# Designing a minibinder for a poplar germin-like protein

The target is a germin-like protein from Populus trichocarpa.

Target sequence: MPPNGGLNPPHIHRRATEILLVLDGTLHVGVVTSNPDNHLITKVLSPGDVFVYPTGLVHFQFHVAKTNAVAIAALSSQNPGVITIANAVFGSNPPINPDVLTKAFQLGKNVVSTLRKQLGGNK

Starting binder sequence: GLKDPKFDFARARSPNGKIGKLMIEFSSDDDDVDDEIIEIVARIIQELYKRFGPQKLVVKNKVAQKKLKKKLEDKGIDASNLFEDYEDFQ

Backbone model:
């Protein structure tokens, strides 16, 4: 659960489905379906609202309100795994060859270098 | 809302019909949490234990974790081995 103004950035659970229930406060959430559609489904959750993140799908939570929020997440595995997309791609150690990233994202080397610097530090 | 939340855990269950893990998330890692909210969380966990058996709990907020542990024990739940460190979530 991110702090006020915080973000649980796009991430996946490789080995679990997640059900999220908001108990207090509000939370902006989203999930992206797999290829080829890559459809974004979003919702603003209020207390009592539920959102489902199927296994392996990219999802995020964004806490925009000034008030504190509380949520329960139920995961179908004792070992769900977490891969935070930005950290894996731009923050790996050792770094991914920048030529791979420039080609994969169709970005200039300057942009890739900046992202690696910003995401290669402590997260 | 919170009074009578409709909650469906079916998609979160492992193949053997049990919930694998519960994360109790608070927007702060170290702030105190309203006792009313801790009570609501504890009642939900108690109901889930009745329906699906014991689940492992991950609570990053250590203040809330202590309060929740005490509340679960007051409700007759043996919470001594239910809490996992956040790093084990990974």
């Amino acid at each position: 659960m991110p702090p006020n103004g915080g973000l649980n950035p796009p991430h996946i659970h490789r080995r679990a489905t997640e059900i999220l229930l908001v108990l207090d406060g509000t939370l902006h959430v989203g999930v992206v379906t797999s290829n080829p559609d890559n459809h974004l489904i979003t919702k603003v959750l209020s207390p009592g609202d539920v959102f489902v993140y199927p296994t392996g799908l990219v999802h995020f939570q964004f806490h925009v309100a000034k008030t504190n929020a509380v949520a329960i997440a139920a995961l179908s595995s004792q070992n769900p795994g977490v891969i935070t997309i930005a950290n894996a791609v731009f923050g790996s150690n050792p770094p991914i060859n920048p030529d791979v990233l420039t080609k994969a994202f169709q970005l200039g080397k300057n942009v890739v270098s900046t992202l690696r610097k910003q995401l290669g530090g402590n997260k | 809302g919170l009074k009578d939340p409709k909650f469906d855990f079916a998609r979160a269950r492992s193949p053997n019909g049990k919930i694998g893990k519960l994360m109790i998330e608070f927007s702060s890692d170290d702030d105190d949490v309203d006792d009313e909210i801790i009570e609501i969380v504890a009642r939900i966990i108690q109901e889930l234990y009745k329906r699906f058996g014991p689940q492992k709990l991950v609570v990053k907020n250590k203040v809330a974790q202590k309060k929740l542990k005490k509340k679960l024990e007051d409700k007759g739940i043996d919470a001594s081995n239910l809490f996992e460190d956040y790093e084990d979530f990974q």

All structures and effects on binding here are a model's estimates, not measurements.

## The binder's first helix and nearby positions

Design 1. G20N adds an amide side chain to a binder loop. The starting binder, our first working design, has no reliable placement on the target, so G20 has no known partner. Is the variant predicted to bind less or more avidly?

Prediction: Less avidly. The placement stays uncertain. The loop may need glycine's flexibility, but no contacts are available to support that idea.

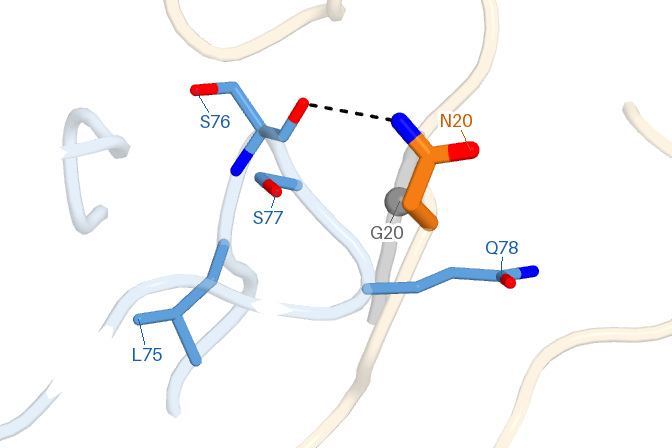
G20N near target L75, S76, S77 and Q78, with the old side chain in gray, the new one in orange and target residues in blue. These views use one predicted model apiece and draw its polar contacts as dashes; the text goes by what most predictions agree on, which may be fewer bonds.

Design 2. A12I enlarges a side chain in the first helix, I19R charges the following loop, and S27E puts an acid on the first strand. None of the old residues has an established contact. Would you classify the variant as affinity-enhancing, affinity-reducing or neutral in the model?

Prediction: Affinity-reducing. No clear complex forms, and the three effects cannot be separated.

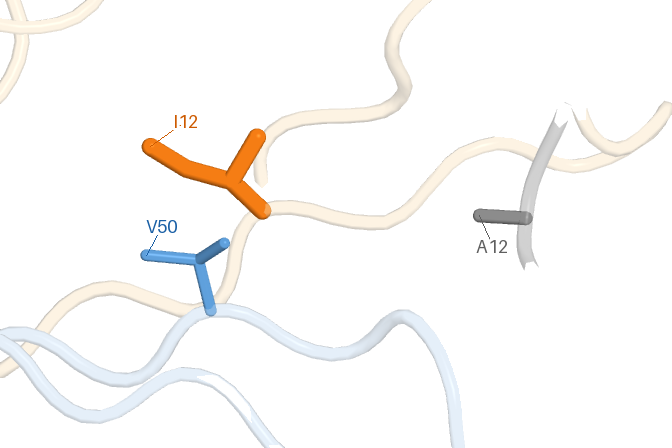
A12I near target V50, with the old binder laid onto the new pose.

Design 3. D8L and F9M replace an acid and an aromatic ring in the first helix, while M23L puts a branched side chain on the first strand. The old residues' partners are unknown. Do these substitutions compromise predicted recognition of the target?

Prediction: Yes, recognition is compromised. Docking remains unresolved, and no single substitution can be blamed.

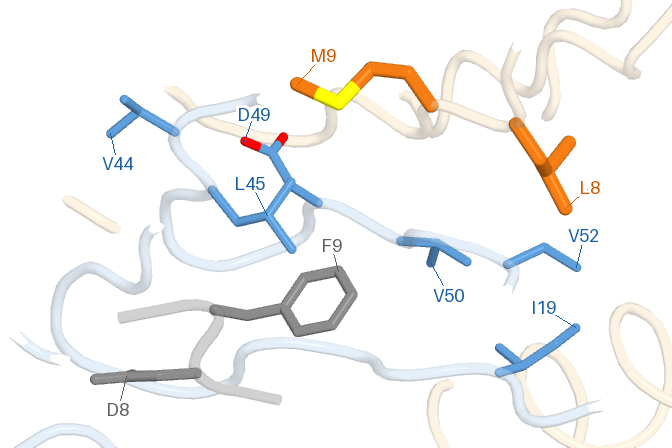
F9M and D8L near target I19, V44, L45, D49, V50 and V52, with the old binder laid onto the new pose.

Design 4. D8T alone swaps that helix aspartate, which has no assigned partner, for a neutral, branched residue. Does it favour or disfavour modelled binding?

Prediction: It disfavours binding. With the binder still unplaced, any explanation is tentative, but the aspartate may support the binder's own structure.

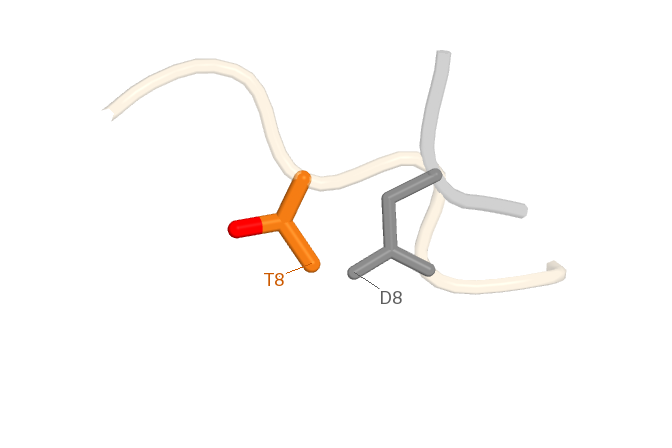
D8T, with no target residue close enough to be drawn.

## The second helix and the strands

Design 5. V41N makes a hydrophobic position in the binder's second helix polar. V41 has no known target contact. Would the variant be expected to lose grip?

Prediction: Yes, its grip would loosen. No dependable interface appears. Asparagine suits helices poorly and may disturb the fold.

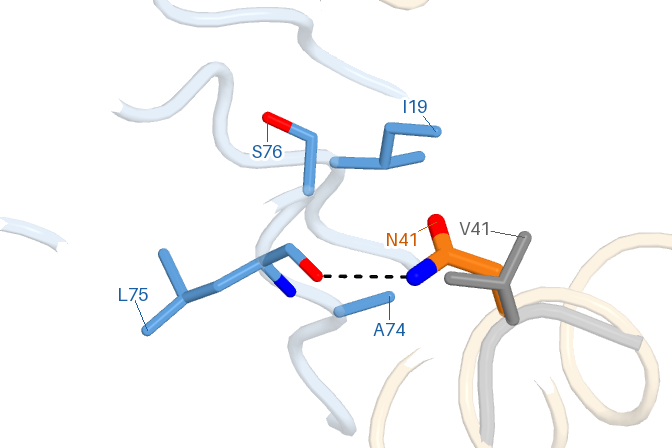
V41N near target I19, A74, L75 and S76, with the old binder laid onto the new pose.

Design 6. L22I moves the branch point of a first-strand side chain whose partners are still undefined. Is the variant predicted to bind less or more avidly?

Prediction: About equally avidly. This conservative exchange leaves the binder without a settled position.

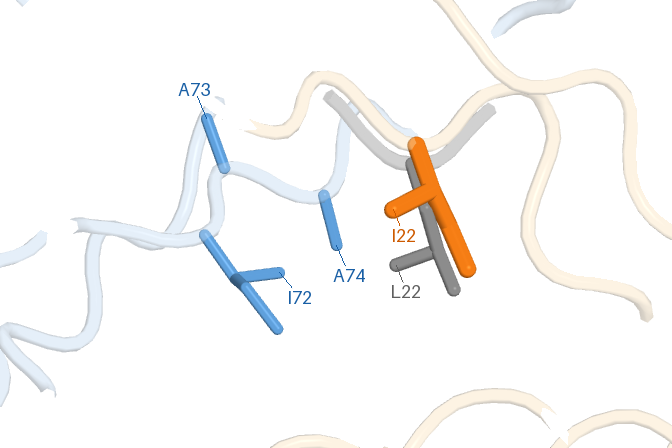
L22I near target I72, A73 and A74.

Design 7. R11N removes a charge from the first helix, while L22F and M23H put rings on the first strand. No contacts can be assigned to the old residues. Is the expected effect affinity-enhancing, affinity-reducing or neutral?

Prediction: Roughly neutral. Both complexes are uncertain, so this says little about what these positions tolerate in a formed interface.

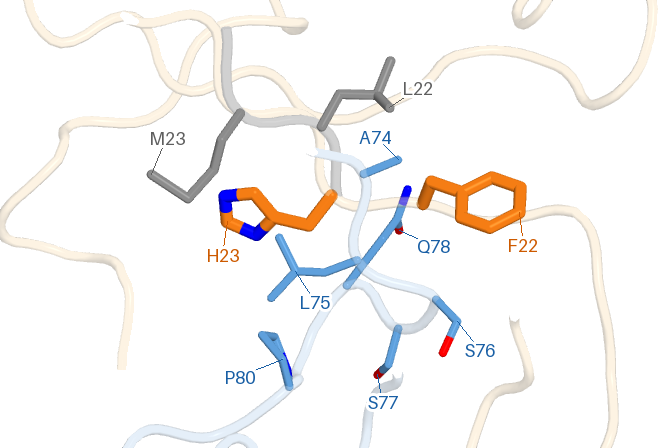
M23H and L22F near target A74, L75, S76, S77, Q78 and P80, with the old binder laid onto the new pose.

Design 8. I24F replaces a first-strand isoleucine, so far without a known partner, with a larger aromatic residue. Does it compromise predicted recognition?

Prediction: Yes, recognition suffers. The model again finds no trustworthy arrangement. The ring may be too bulky, and phenylalanine is less branched near the backbone, but neither cause is established.

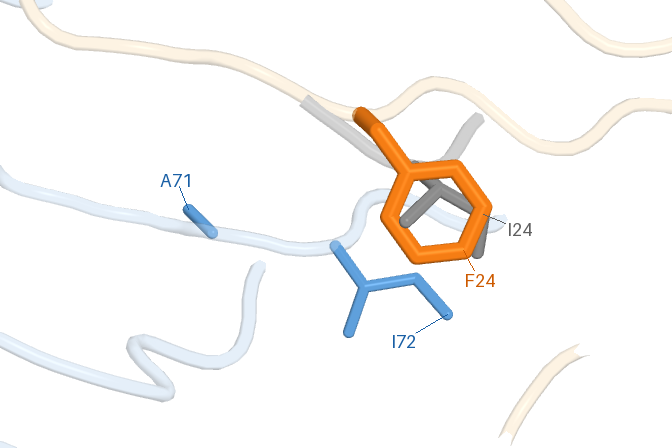
I24F near target A71 and I72.

Design 9. K56L trades a positive charge on the binder's second strand for a hydrophobic side chain. K56 has no defined contact at this stage. Does the substitution favour or disfavour modelled binding?

Prediction: It does neither to any clear degree. The binder's position remains in doubt.

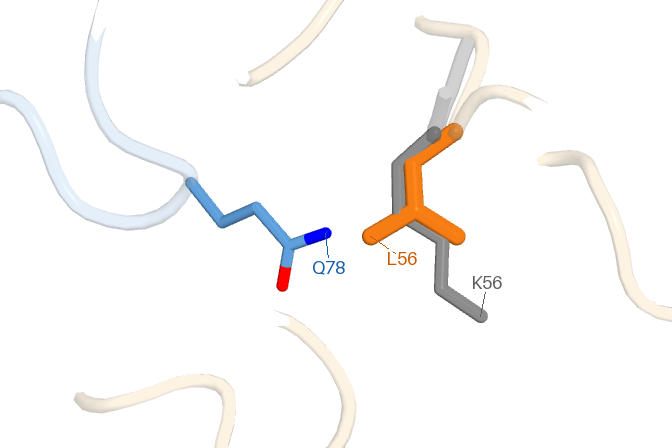
K56L near target Q78.

Design 10. K21A shortens a long, charged side chain on the first strand to a methyl group. K21 has no established partner. Would the variant be expected to lose grip?

Prediction: No, its grip would tighten greatly, and it becomes the working design. The binder now docks confidently, with A21 forming a backbone hydrogen bond to target L75. Further along, binder M23, E25 and S27 pair with the backbone of target A73, A71 and A69, the alternating pattern of antiparallel strands. Lysine's bulk or charge probably obstructed this close approach.

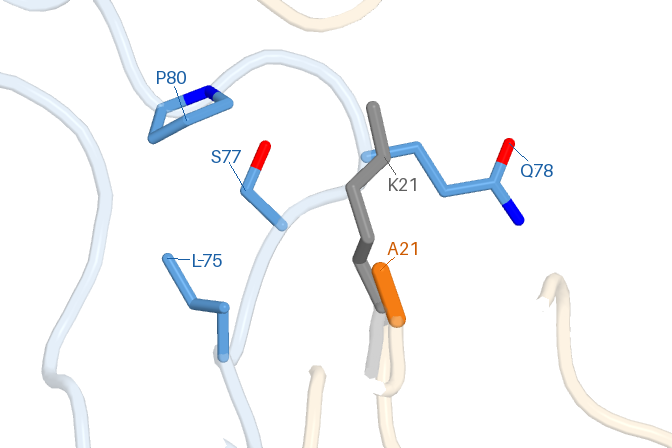
K21A near target L75, S77, Q78 and P80.

## The first strand and the binder's N-terminal region

Design 11. L2V alters a loop residue with no lasting target contact, and E25L and F26A alter the first strand. E25 rests against target M1, hydrogen-bonds to its backbone, pairs with target A71 and lies near the like charge of target E18. F26 packs against target V70. Is the variant predicted to bind less or more avidly than the working design?

Prediction: Less avidly. V2 still has no steady partner. L25 keeps the A71 pairing and M1 packing but loses the hydrogen bond to M1, and A26 only grazes target M1, A69 and V70. Binder L22 gains packing on target I72, but binder I44 loses target L23, and binder G20 and F89 lose target Q78. Removing the ring from V70 is a plausible cause, though it is not tested alone.

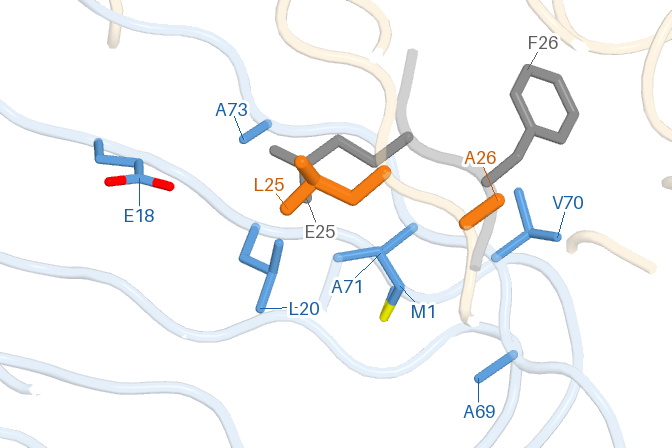
E25L and F26A near target M1, E18, L20, A69, V70, A71 and A73.

Design 12. E25S alone puts a small, neutral residue in place of the glutamate that touches target M1 and A71 and sits near E18. Would you classify it as affinity-enhancing, affinity-reducing or neutral in the model?

Prediction: About neutral, so the working design keeps E25. Serine preserves the A71 pairing and M1 packing, shedding both the hydrogen bond to M1 and the repulsion from E18. Binder S27 trades its bond to target N68 for one to N4 and packs against M1, while binder M23 loses its packing on target L75. These shifts may cancel. The glutamate appears dispensable here, which adds suspicion to F26A in design 11.

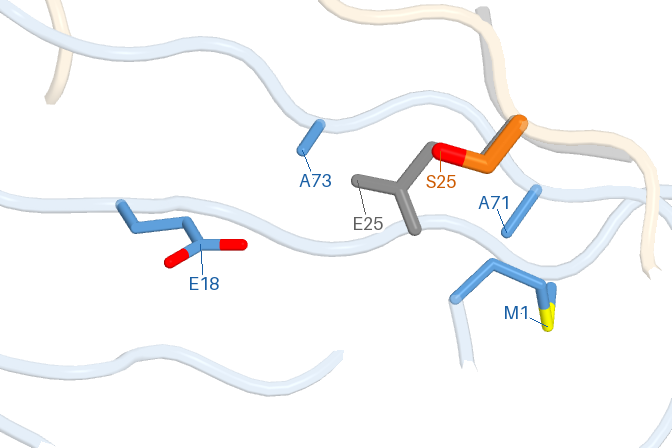
E25S near target M1, E18, A71 and A73.

Design 13. D8S changes the first helix, S14Q the following loop and K56P the second strand. D8 and S14 only brush target I19 and S76, respectively, while K56 lies against target Q78. Do these substitutions compromise predicted recognition?

Prediction: Yes, severely. The binder no longer docks reliably. Proline lacks a backbone NH and could disrupt the second strand, but the other substitutions may contribute.

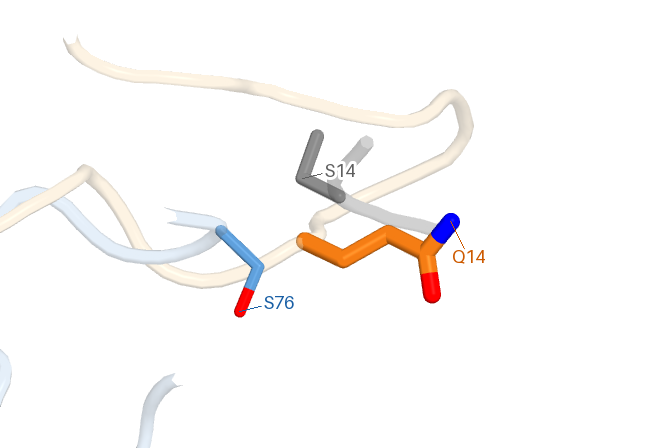
S14Q near target S76, with the variant laid onto the earlier design's pose.

Design 14. L2H changes the loop residue without a steady partner, D8E lengthens the acid that skims target I19, and E25R reverses the charge beside target M1, E18 and A71. Does the combination favour or disfavour modelled binding?

Prediction: It strongly disfavours binding, and the defined complex is lost. Arginine might seem a good partner for target E18, but any attraction fails to rescue this combination. Crowding at binder position 25 or disturbance at position 8 could be responsible.

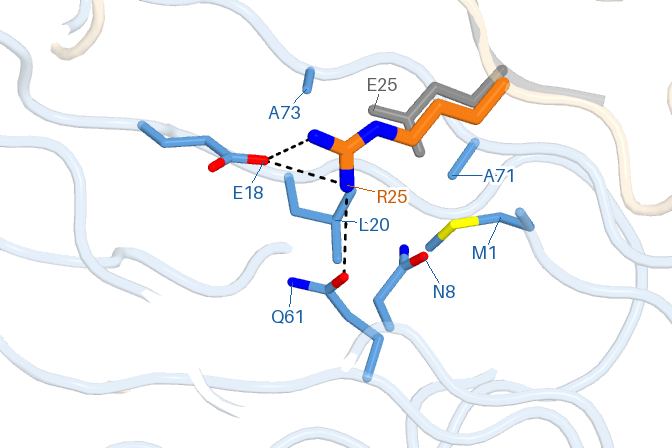
E25R near target M1, N8, E18, L20, Q61, A71 and A73.

Design 15. D4R reverses a charge in the binder's opening loop, away from any steady contact, and M23L and S27W change the first strand. M23 pairs with target A73 and packs against L75. S27 hydrogen-bonds to target N68 and both pairs with and rests on A69. Would the variant be expected to lose grip?

Prediction: No, its grip would tighten greatly, and this becomes the working design. W27 gives up serine's side-chain hydrogen bonds but keeps the A69 pairing and nestles among target M1, G6, L7, N8, L27, Q61, H63 and A69. Binder L23 keeps the A73 pairing without the L75 packing, and R4 has no steady partner. Binder E25 leaves target M1 and E18 to bond with N8, binder S28 pairs with M1, and binder F9 gains packing on target I72. Burial of the broad indole ring is the likeliest source of the gain, although no design isolates it.

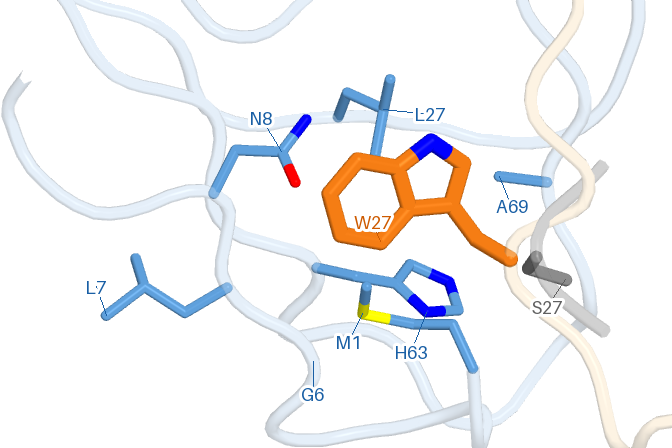
S27W near target M1, G6, L7, N8, L27, H63 and A69.

Design 16. D8M replaces the helix aspartate, which only lightly meets target I19, with a long hydrophobic residue. Is the variant predicted to bind less or more avidly?

Prediction: Much less avidly. M8 packs against target I19 and V50, but binder W27 and S28 both lose target M1. Binder D34 also moves away from the like charge of target D24. The new packing may shift the binder at the expense of more useful contacts. Since every design replacing D8 fares worse, alone or in combination, the aspartate may also have a structural role that its target contacts do not reveal.

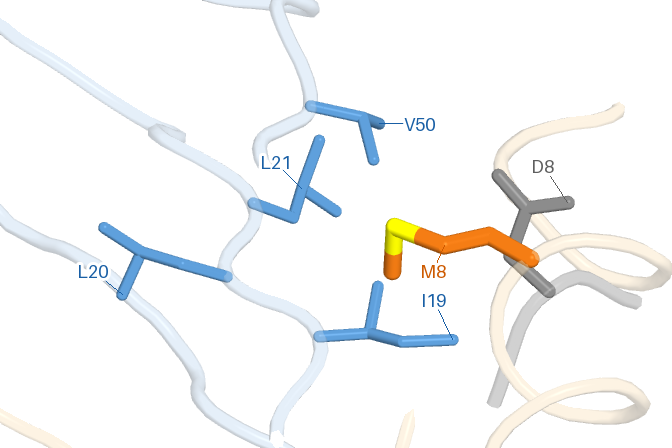
D8M near target I19, L20, L21 and V50.

## The whole interface

Design 15 is the best overall. It carries D4R, K21A, M23L and S27W, and is predicted to bind far better than the starting binder.

Final binder sequence: GLKRPKFDFARARSPNGKIGALLIEFWSDDDDVDDEIIEIVARIIQELYKRFGPQKLVVKNKVAQKKLKKKLEDKGIDASNLFEDYEDFQ

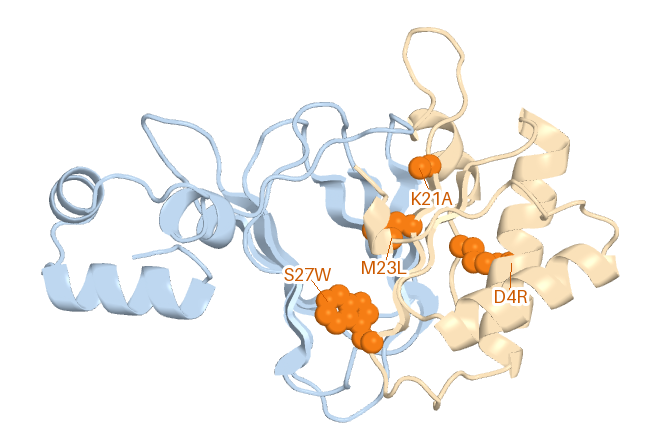
The final complex, with the target in pale blue, the binder in pale orange and side chains that differ from the start as orange spheres.

The predictions favour a binder strand whose positions 21, 23, 25 and 27 pair with the backbone of target L75, A73, A71 and A69. Position 21 does much better with a small alanine than with lysine, and position 27 appears to suit a large aromatic ring. Position 25 accepted serine before W27 was introduced, while its glutamate bonds to target N8 in the final model.

Between these positions, hydrophobic binder L22, I24 and F26 cover target A74, I72 and V70. Binder F9 adds packing against target L21, I72 and A74, and binder I37 and I44 against target V70 and L23, respectively. At the edges, binder K56 bonds to target Q78 and binder F89 rests on target L75 and P80, though these contacts are not tested individually in the docked binder.

The predictions argue for keeping binder D8 and, less firmly, for avoiding a small residue at 26, arginine at 25 and proline at 56, each tried only in combination. They favour added hydrophobic contact only where the rest of the interface stays in place.